Side-chain changes in a minibinder against a cyclic nucleotide-binding domain

The starting design is a helical minibinder of 93 residues that finds no settled position on its target, a cyclic nucleotide-binding domain-containing protein from Pseudomonadota. All structures and binding outcomes described here are computed predictions, and none has been measured experimentally.

Target sequence: MGNTADYKLVRNSRVGAELHESEARTLTEILGVRHLKDGELLVSEGGADQTLFILASGKLAVISHDSEGKESFVYTMKEGECAGTRAFVDRVPRKATLRALDNATVYTLTPDDFESLLDLHPRLVYKVMRALFRVTHANLSRMNQESQELTNYIHKTQGRY

Starting binder sequence: SKEAVRRTIKFHEDAADVFSSIVDNLDDGDDEAWQEAANLLFSQEFLKFFEDLFDLLTKNGEFLKEIIAVIVRILKIVLKFKQKYMKYLKRKQ

The predicted pose of the binder on its target:
Amino acid sequence: MGNTADYKLVRNSRVGAELHESEARTLTEILGVRHLKDGELLVSEGGADQTLFILASGKLAVISHDSEGKESFVYTMKEGECAGTRAFVDRVPRKATLRALDNATVYTLTPDDFESLLDLHPRLVYKVMRALFRVTHANLSRMNQESQELTNYIHKTQGRY
Amino acid sequence: SKEAVRRTIKFHEDAADVFSSIVDNLDDGDDEAWQEAANLLFSQEFLKFFEDLFDLLTKNGEFLKEIIAVIVRILKIVLKFKQKYMKYLKRKQ
């Protein structure tokens, strides 16, 4: 656990799933480590921090706010998952609040440090980008399926007799 | 050939322009447009379209930065849509 990232955890993460050992070690060298206490905020919606987070241990709650400021629980992030992808890729303010549910450890990757790998480690860079895309696309596909299943259920219930 | 690669890159850039316009112009009151955009962006066809850029990259290293720029742009569009779609779905609840 310590203050240095573990490349084995990176390889088991969604971000690092396609990385060879040498690539994972290279990525790990530029990761920061942050330890969170239960209930501690990692980032707040609207914040300027653009860091990508990899959940190394524990759990994070993903929270969004409506137009009236009311918090809405979205998702519980599990070990190996990543968060903050939109701010990291698009360099925009945070779109969600992340809060630790238990004591949690996250690895941190800044966009500048990641881009610094492009010249010498282009395969690493695009494997991470492909992993981010696949996770995002899978989440979108699931959201669309769930939306369609709810619509179909309503139509089936309404059309029953 | 190098020209065939440049044409493929251009095709993806042009498609990204279309996708960006679709996402940027979604109107909260147009449920059909939201569903069509969602169906387009998380279809298997869209996944293959995006992954073709990685195949192009492995075969054409001299275009590395240009191909990566298109990949990043398309990823930005998908992430923007995901955020807007999550908010749209919550407004409909």

Each round alters the template, meaning the best design so far, and is judged against it. Residues belong to the binder unless identified as the target's.

The first round makes K76->H in helix 4, and the change is predicted to be harmful. A long, positive side chain becomes a shorter, mostly neutral ring. Neither version is placed reliably on the target, so no contact explains the result.

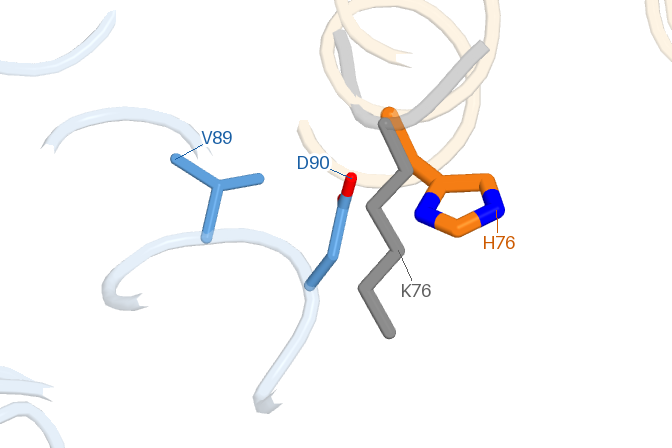
K76->H near target V89 and D90, with the old side chain in gray, the new one in orange and target residues in blue. These views use one predicted model apiece and draw its polar contacts as dashes; some don't hold up in repeat predictions, and the text doesn't count them.

Round two tries K76->Y, and the modelled interaction gets weaker. The binder's position is still uncertain. Both ring substitutions remove the charge and flexibility of lysine, which suggests that one of these properties matters here.

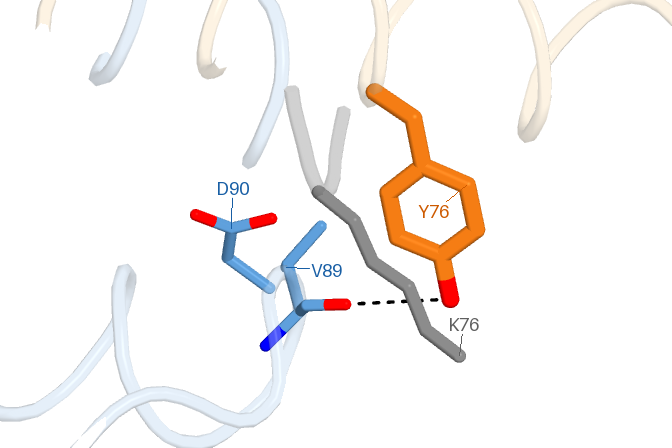
K76->Y, with target V89 and D90.

Round three pairs E51->P in helix 3 with L75->A in helix 4, giving a design that is less likely to bind, by the model. Proline tends to disrupt helices, and alanine offers far less nonpolar surface than leucine. Either could be responsible, and there is no dependable complex to consult.

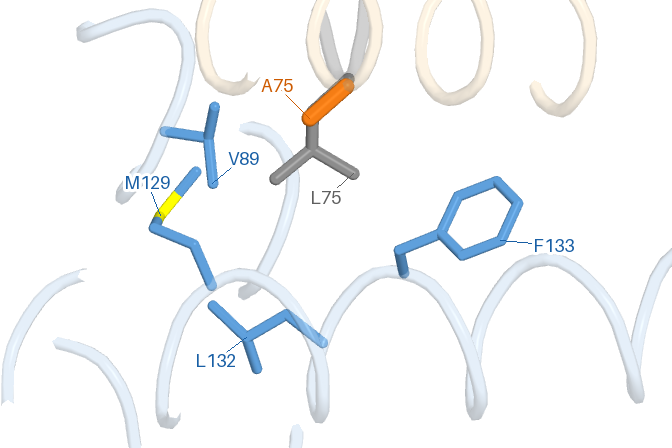
L75->A, with target V89, M129, L132 and F133.

In round four, K65->L and L79->K, both in helix 4, weaken the modelled interaction. Together they swap a charged and a hydrophobic position along the helix. The placement remains unresolved, and their effects cannot be separated.

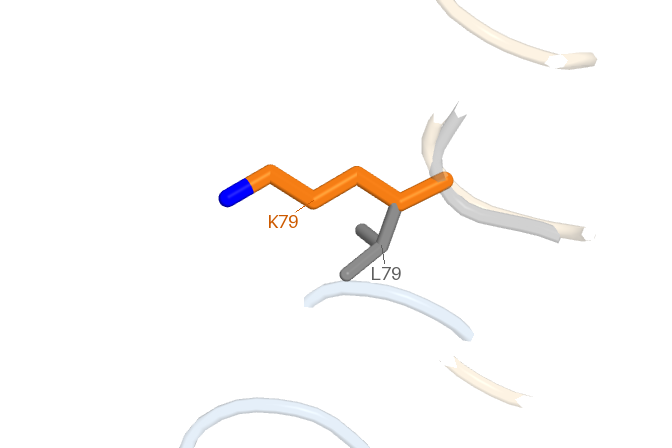
L79->K, with the old binder laid onto the new pose and no target residue near enough to draw.

Round five introduces F54->W in helix 3 and K80->W in helix 4, a pair predicted to be harmless but no help. The two large aromatic rings do not settle the binder on the target, and the starting design remains the template.

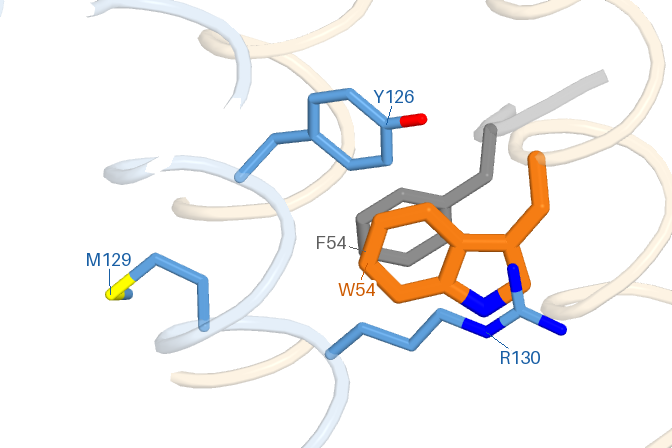
F54->W, with target Y126, M129 and R130.

Round six makes Q83->E in helix 4, and the modelled interaction gets stronger. The binder now takes a defined position, in which E83 forms salt bridges with target R86 and K95 and also rests against that lysine. Glutamate is nearly the same size as glutamine, so the gain probably comes from setting a negative charge beside two positive ones. The change enters the template.

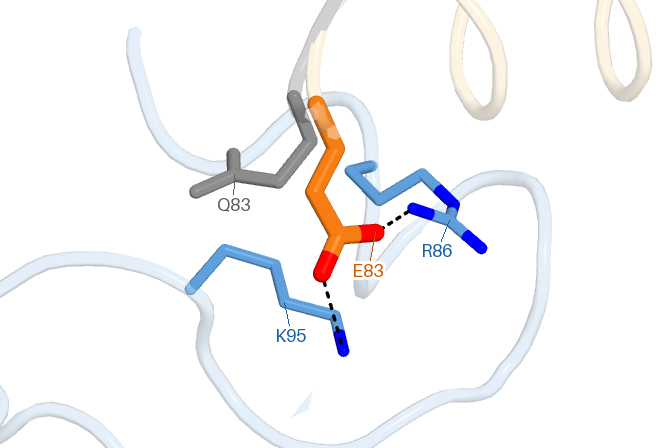
Q83->E, with target R86 and K95.

In round seven, F50->M in helix 3 leaves predicted binding about the same. The flexible methionine lies against target F133, as the phenylalanine did. Nearby, F46 gains contact with target H137, and F54 shifts from target Y126 toward M129 and F133, while F42 and S43 lose backbone hydrogen bonds to target H137. These effects may cancel, and the change is not kept.

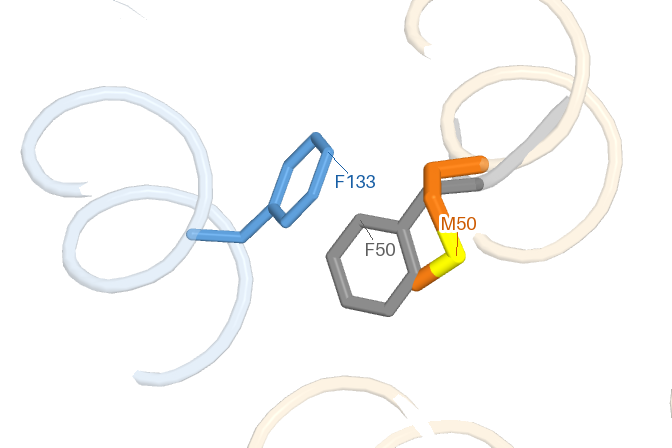
F50->M, with target F133.

Round eight combines K65->H and E83->V in helix 4, and the pair is predicted to be harmful. K65 had a salt bridge with target D119, whereas histidine only leans on target L118. V83 scarcely reaches target R86 and K95 and cannot pair with their charges. Lost electrostatic attraction is the likely cause, although the share of each site is unknown.

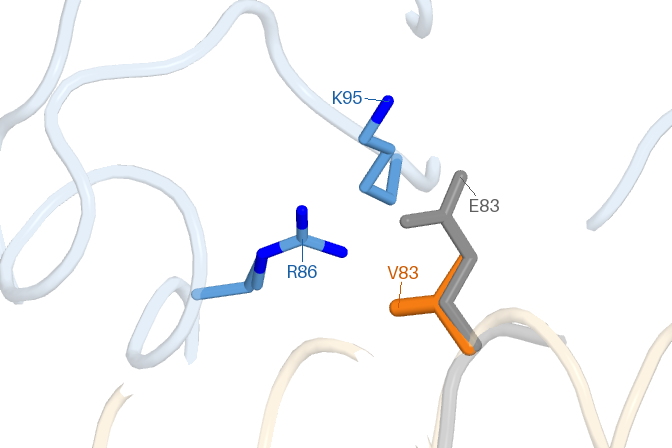
E83->V, with target R86 and K95.

With Y85->F in helix 4, round nine gives a design about as likely to bind as the template, by the model. The tyrosine touches target N144 and forms a hydrogen bond with it. Without its hydroxyl, the ring settles against target M143, as does L89. The hydrogen bond appears replaceable by nonpolar contact, but the template retains Y85.

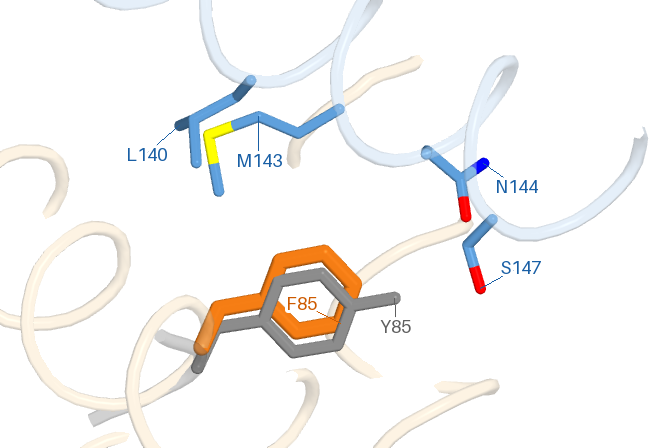
Y85->F, with target L140, M143, N144 and S147.

Round ten tests T58->M in helix 3, which is predicted to be neutral. Both side chains rest on target Y126, and the longer one finds no further partner. S43 loses its backbone hydrogen bond to target H137 and K80 its contact with target R86, at no evident cost. The template stays as it is.

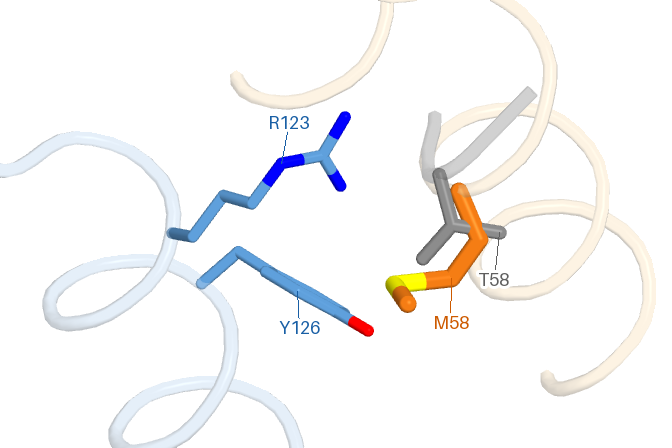
T58->M, with target R123 and Y126.

Round eleven makes Y85->K, and the modelled interaction becomes far weaker. Where tyrosine had engaged target N144, the lysine variant cannot be placed reliably at all. Since phenylalanine is tolerated, the position seems to need a broad, uncharged side chain more than it needs a hydrogen bond donor.

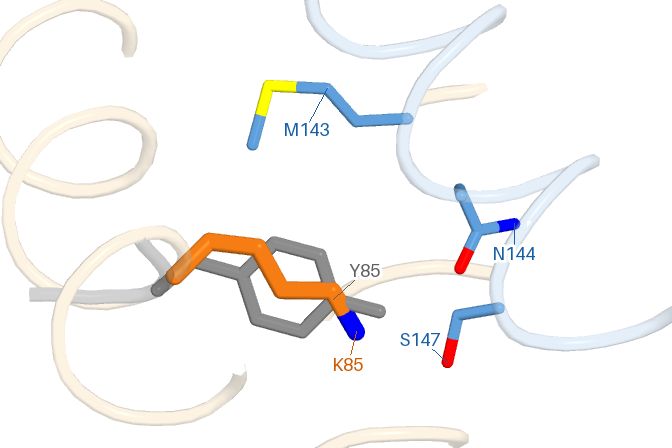
Y85->K, with target M143, N144 and S147.

In round twelve, F42->I in helix 2 makes the design far more likely to bind, by the model. Isoleucine keeps the contacts with target L140, S141 and N144 and the backbone hydrogen bond to target H137. The backbone bond to target S141 disappears, as does that from S43 to target H137. Farther away, E51 now meets target R130, and I68 and I71 meet target M129. The smaller side chain may let helices 3 and 4 sit more closely against the target. I42 is carried forward.

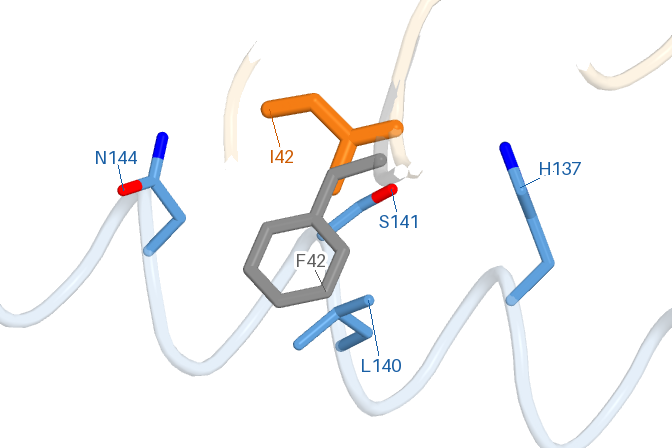
F42->I, with target H137, L140, S141 and N144.

Round thirteen joins I42->T with L57->Y in helix 3, and the modelled interaction holds steady. Threonine stays against target L140 and S141 and hydrogen-bonds to target N144, but loses the backbone bond to target H137. Y57 adds target R123 to the leucine's contact with target Y126. New hydrogen bonds from N39 to target N144 and Q148 may offset packing lost at E51, T58 and I68. Neither change is adopted.

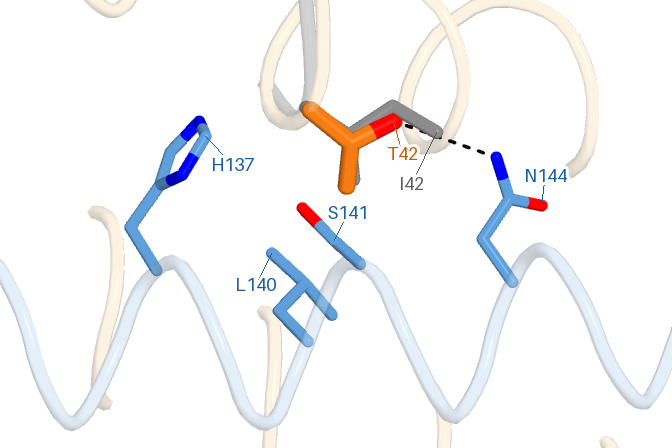
I42->T, with target H137, L140, S141 and N144.

The change in round fourteen, T58->D, is predicted to be harmless, without benefit. Aspartate preserves the threonine's contact with target Y126, adds a hydrogen bond to it and forms a salt bridge with target R123. The cost of stripping water from a charged group may absorb these gains. T58 remains.

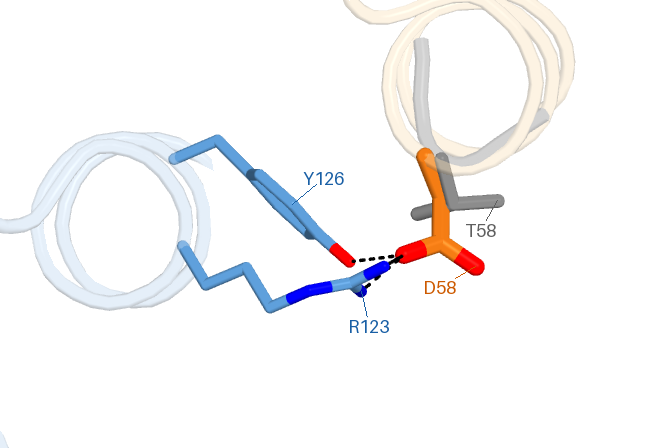
T58->D, with target R123 and Y126.

Round fifteen places S43->H in the loop after helix 2, and the design is less likely to bind, by the model. Serine only grazes target H137, and histidine has no consistent partner. However, I68 and I71 both lose contact with target M129, suggesting that a bulkier loop residue disturbs the seating of helix 4.

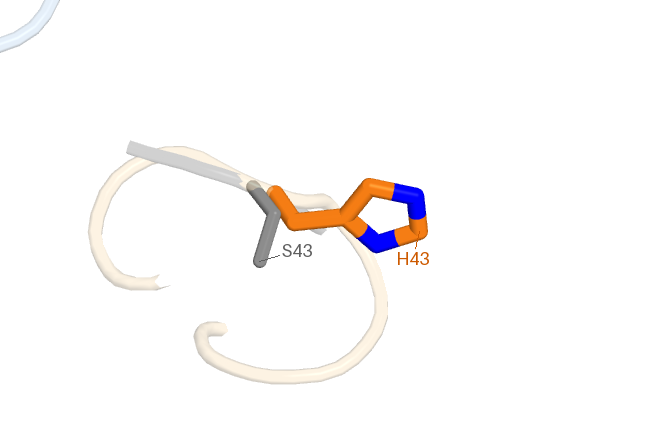
S43->H, with no target residue near enough to draw.

In round sixteen, F54->Y in helix 3 and V72->Q in helix 4 make little difference to predicted binding. The ring at 54 still lies against target Y126 and R130 but leaves target M129. Glutamine keeps the valine's contact with that methionine and adds a hydrogen bond to the backbone of target V89. Other packing is both gained and lost. The added polarity seems tolerated, but the pair is not retained.

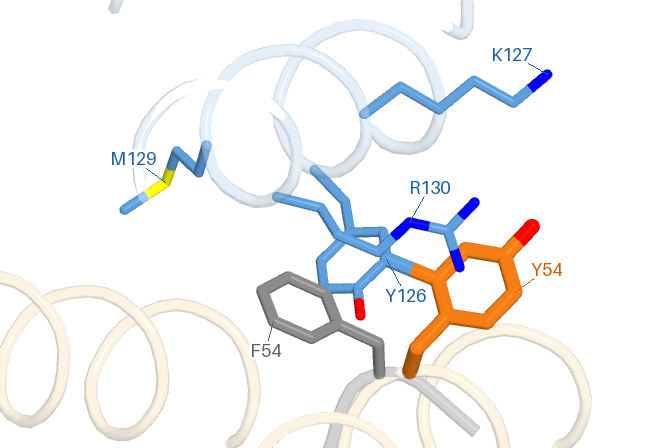
F54->Y, with target Y126, K127, M129 and R130.

Round seventeen combines F50->M and L57->A in helix 3, and the pair is predicted to be helpful. Each position keeps its partner, target F133 and Y126 respectively. F54 gains a backbone hydrogen bond to target Y126 and contact with target F133, and F46 reaches target H137. In exchange, I42 loses its backbone bond to target H137, L47 leaves target F133, and E51 leaves target R130. Less bulk may allow the helix to reseat. F50->M alone was neutral, but on an earlier template, so the credit cannot go to alanine alone. Both changes join the template.

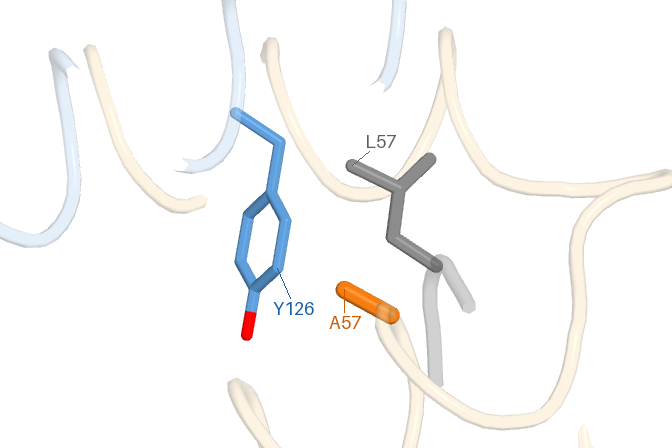
L57->A, with target Y126.

Round eighteen tries E83->D, and the modelled interaction is essentially unchanged. The shorter acid keeps the salt bridge with target R86 and still touches target K95, although it no longer pairs with that charge. Retaining an acid within reach of the arginine appears sufficient. E83 stays.

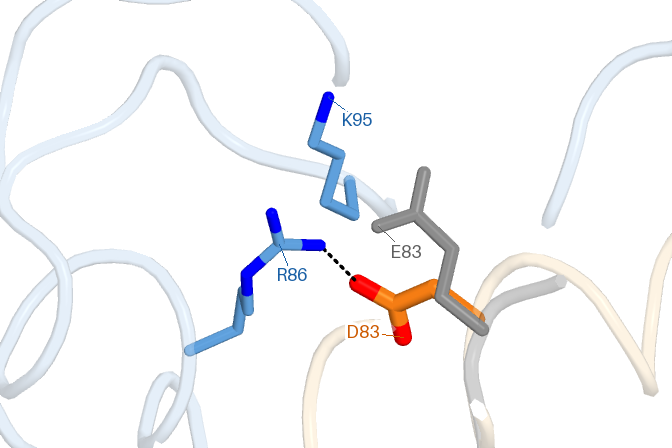
E83->D, with target R86 and K95.

The best design overall carries F42->I, F50->M, L57->A and Q83->E. By the model, it is far more likely to bind than the starting design, and its interface is predicted with confidence.

Final binder sequence: SKEAVRRTIKFHEDAADVFSSIVDNLDDGDDEAWQEAANLLISQEFLKFMEDLFDLATKNGEFLKEIIAVIVRILKIVLKFKEKYMKYLKRKQ

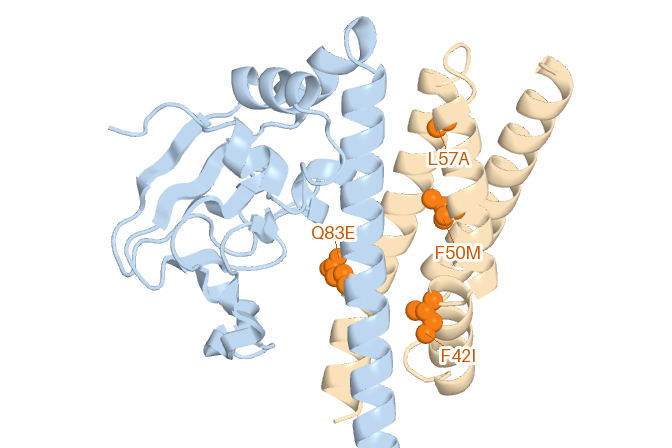
The whole final complex, with the target in pale blue, the binder in pale orange and side chains that differ from the start as orange spheres.

The predictions favor a binder that covers this target's helical surface with nonpolar side chains and meets its flanking charges with opposite ones. In helix 3, F46, M50, F54 and A57 lie along target Y126, F133 and H137, and methionine at 50 with alanine at 57 is preferred to the bulkier original pair. In helix 4, L64, I68, I71, V72, L75 and L79 extend this surface over target P122, Y126, M129, L132 and V89. Position 83 is best given an acid, either glutamate or aspartate, facing target R86 and K95. Near target L140, M143 and N144, the model favors a compact branched residue such as isoleucine at 42 and an aromatic ring at 85.

The same predictions argue against lysine at 85, histidine at loop position 43, and histidine or tyrosine in place of K76, which lies beside target V89 and D90 in the final complex. On the weaker evidence of paired changes, they also favor keeping K65 and E51, which form salt bridges with target D119 and R134 respectively, along with the leucines at 75 and 79. Extra hydrogen bonds or salt bridges, such as those made by aspartate at 58, do not by themselves ensure stronger predicted binding.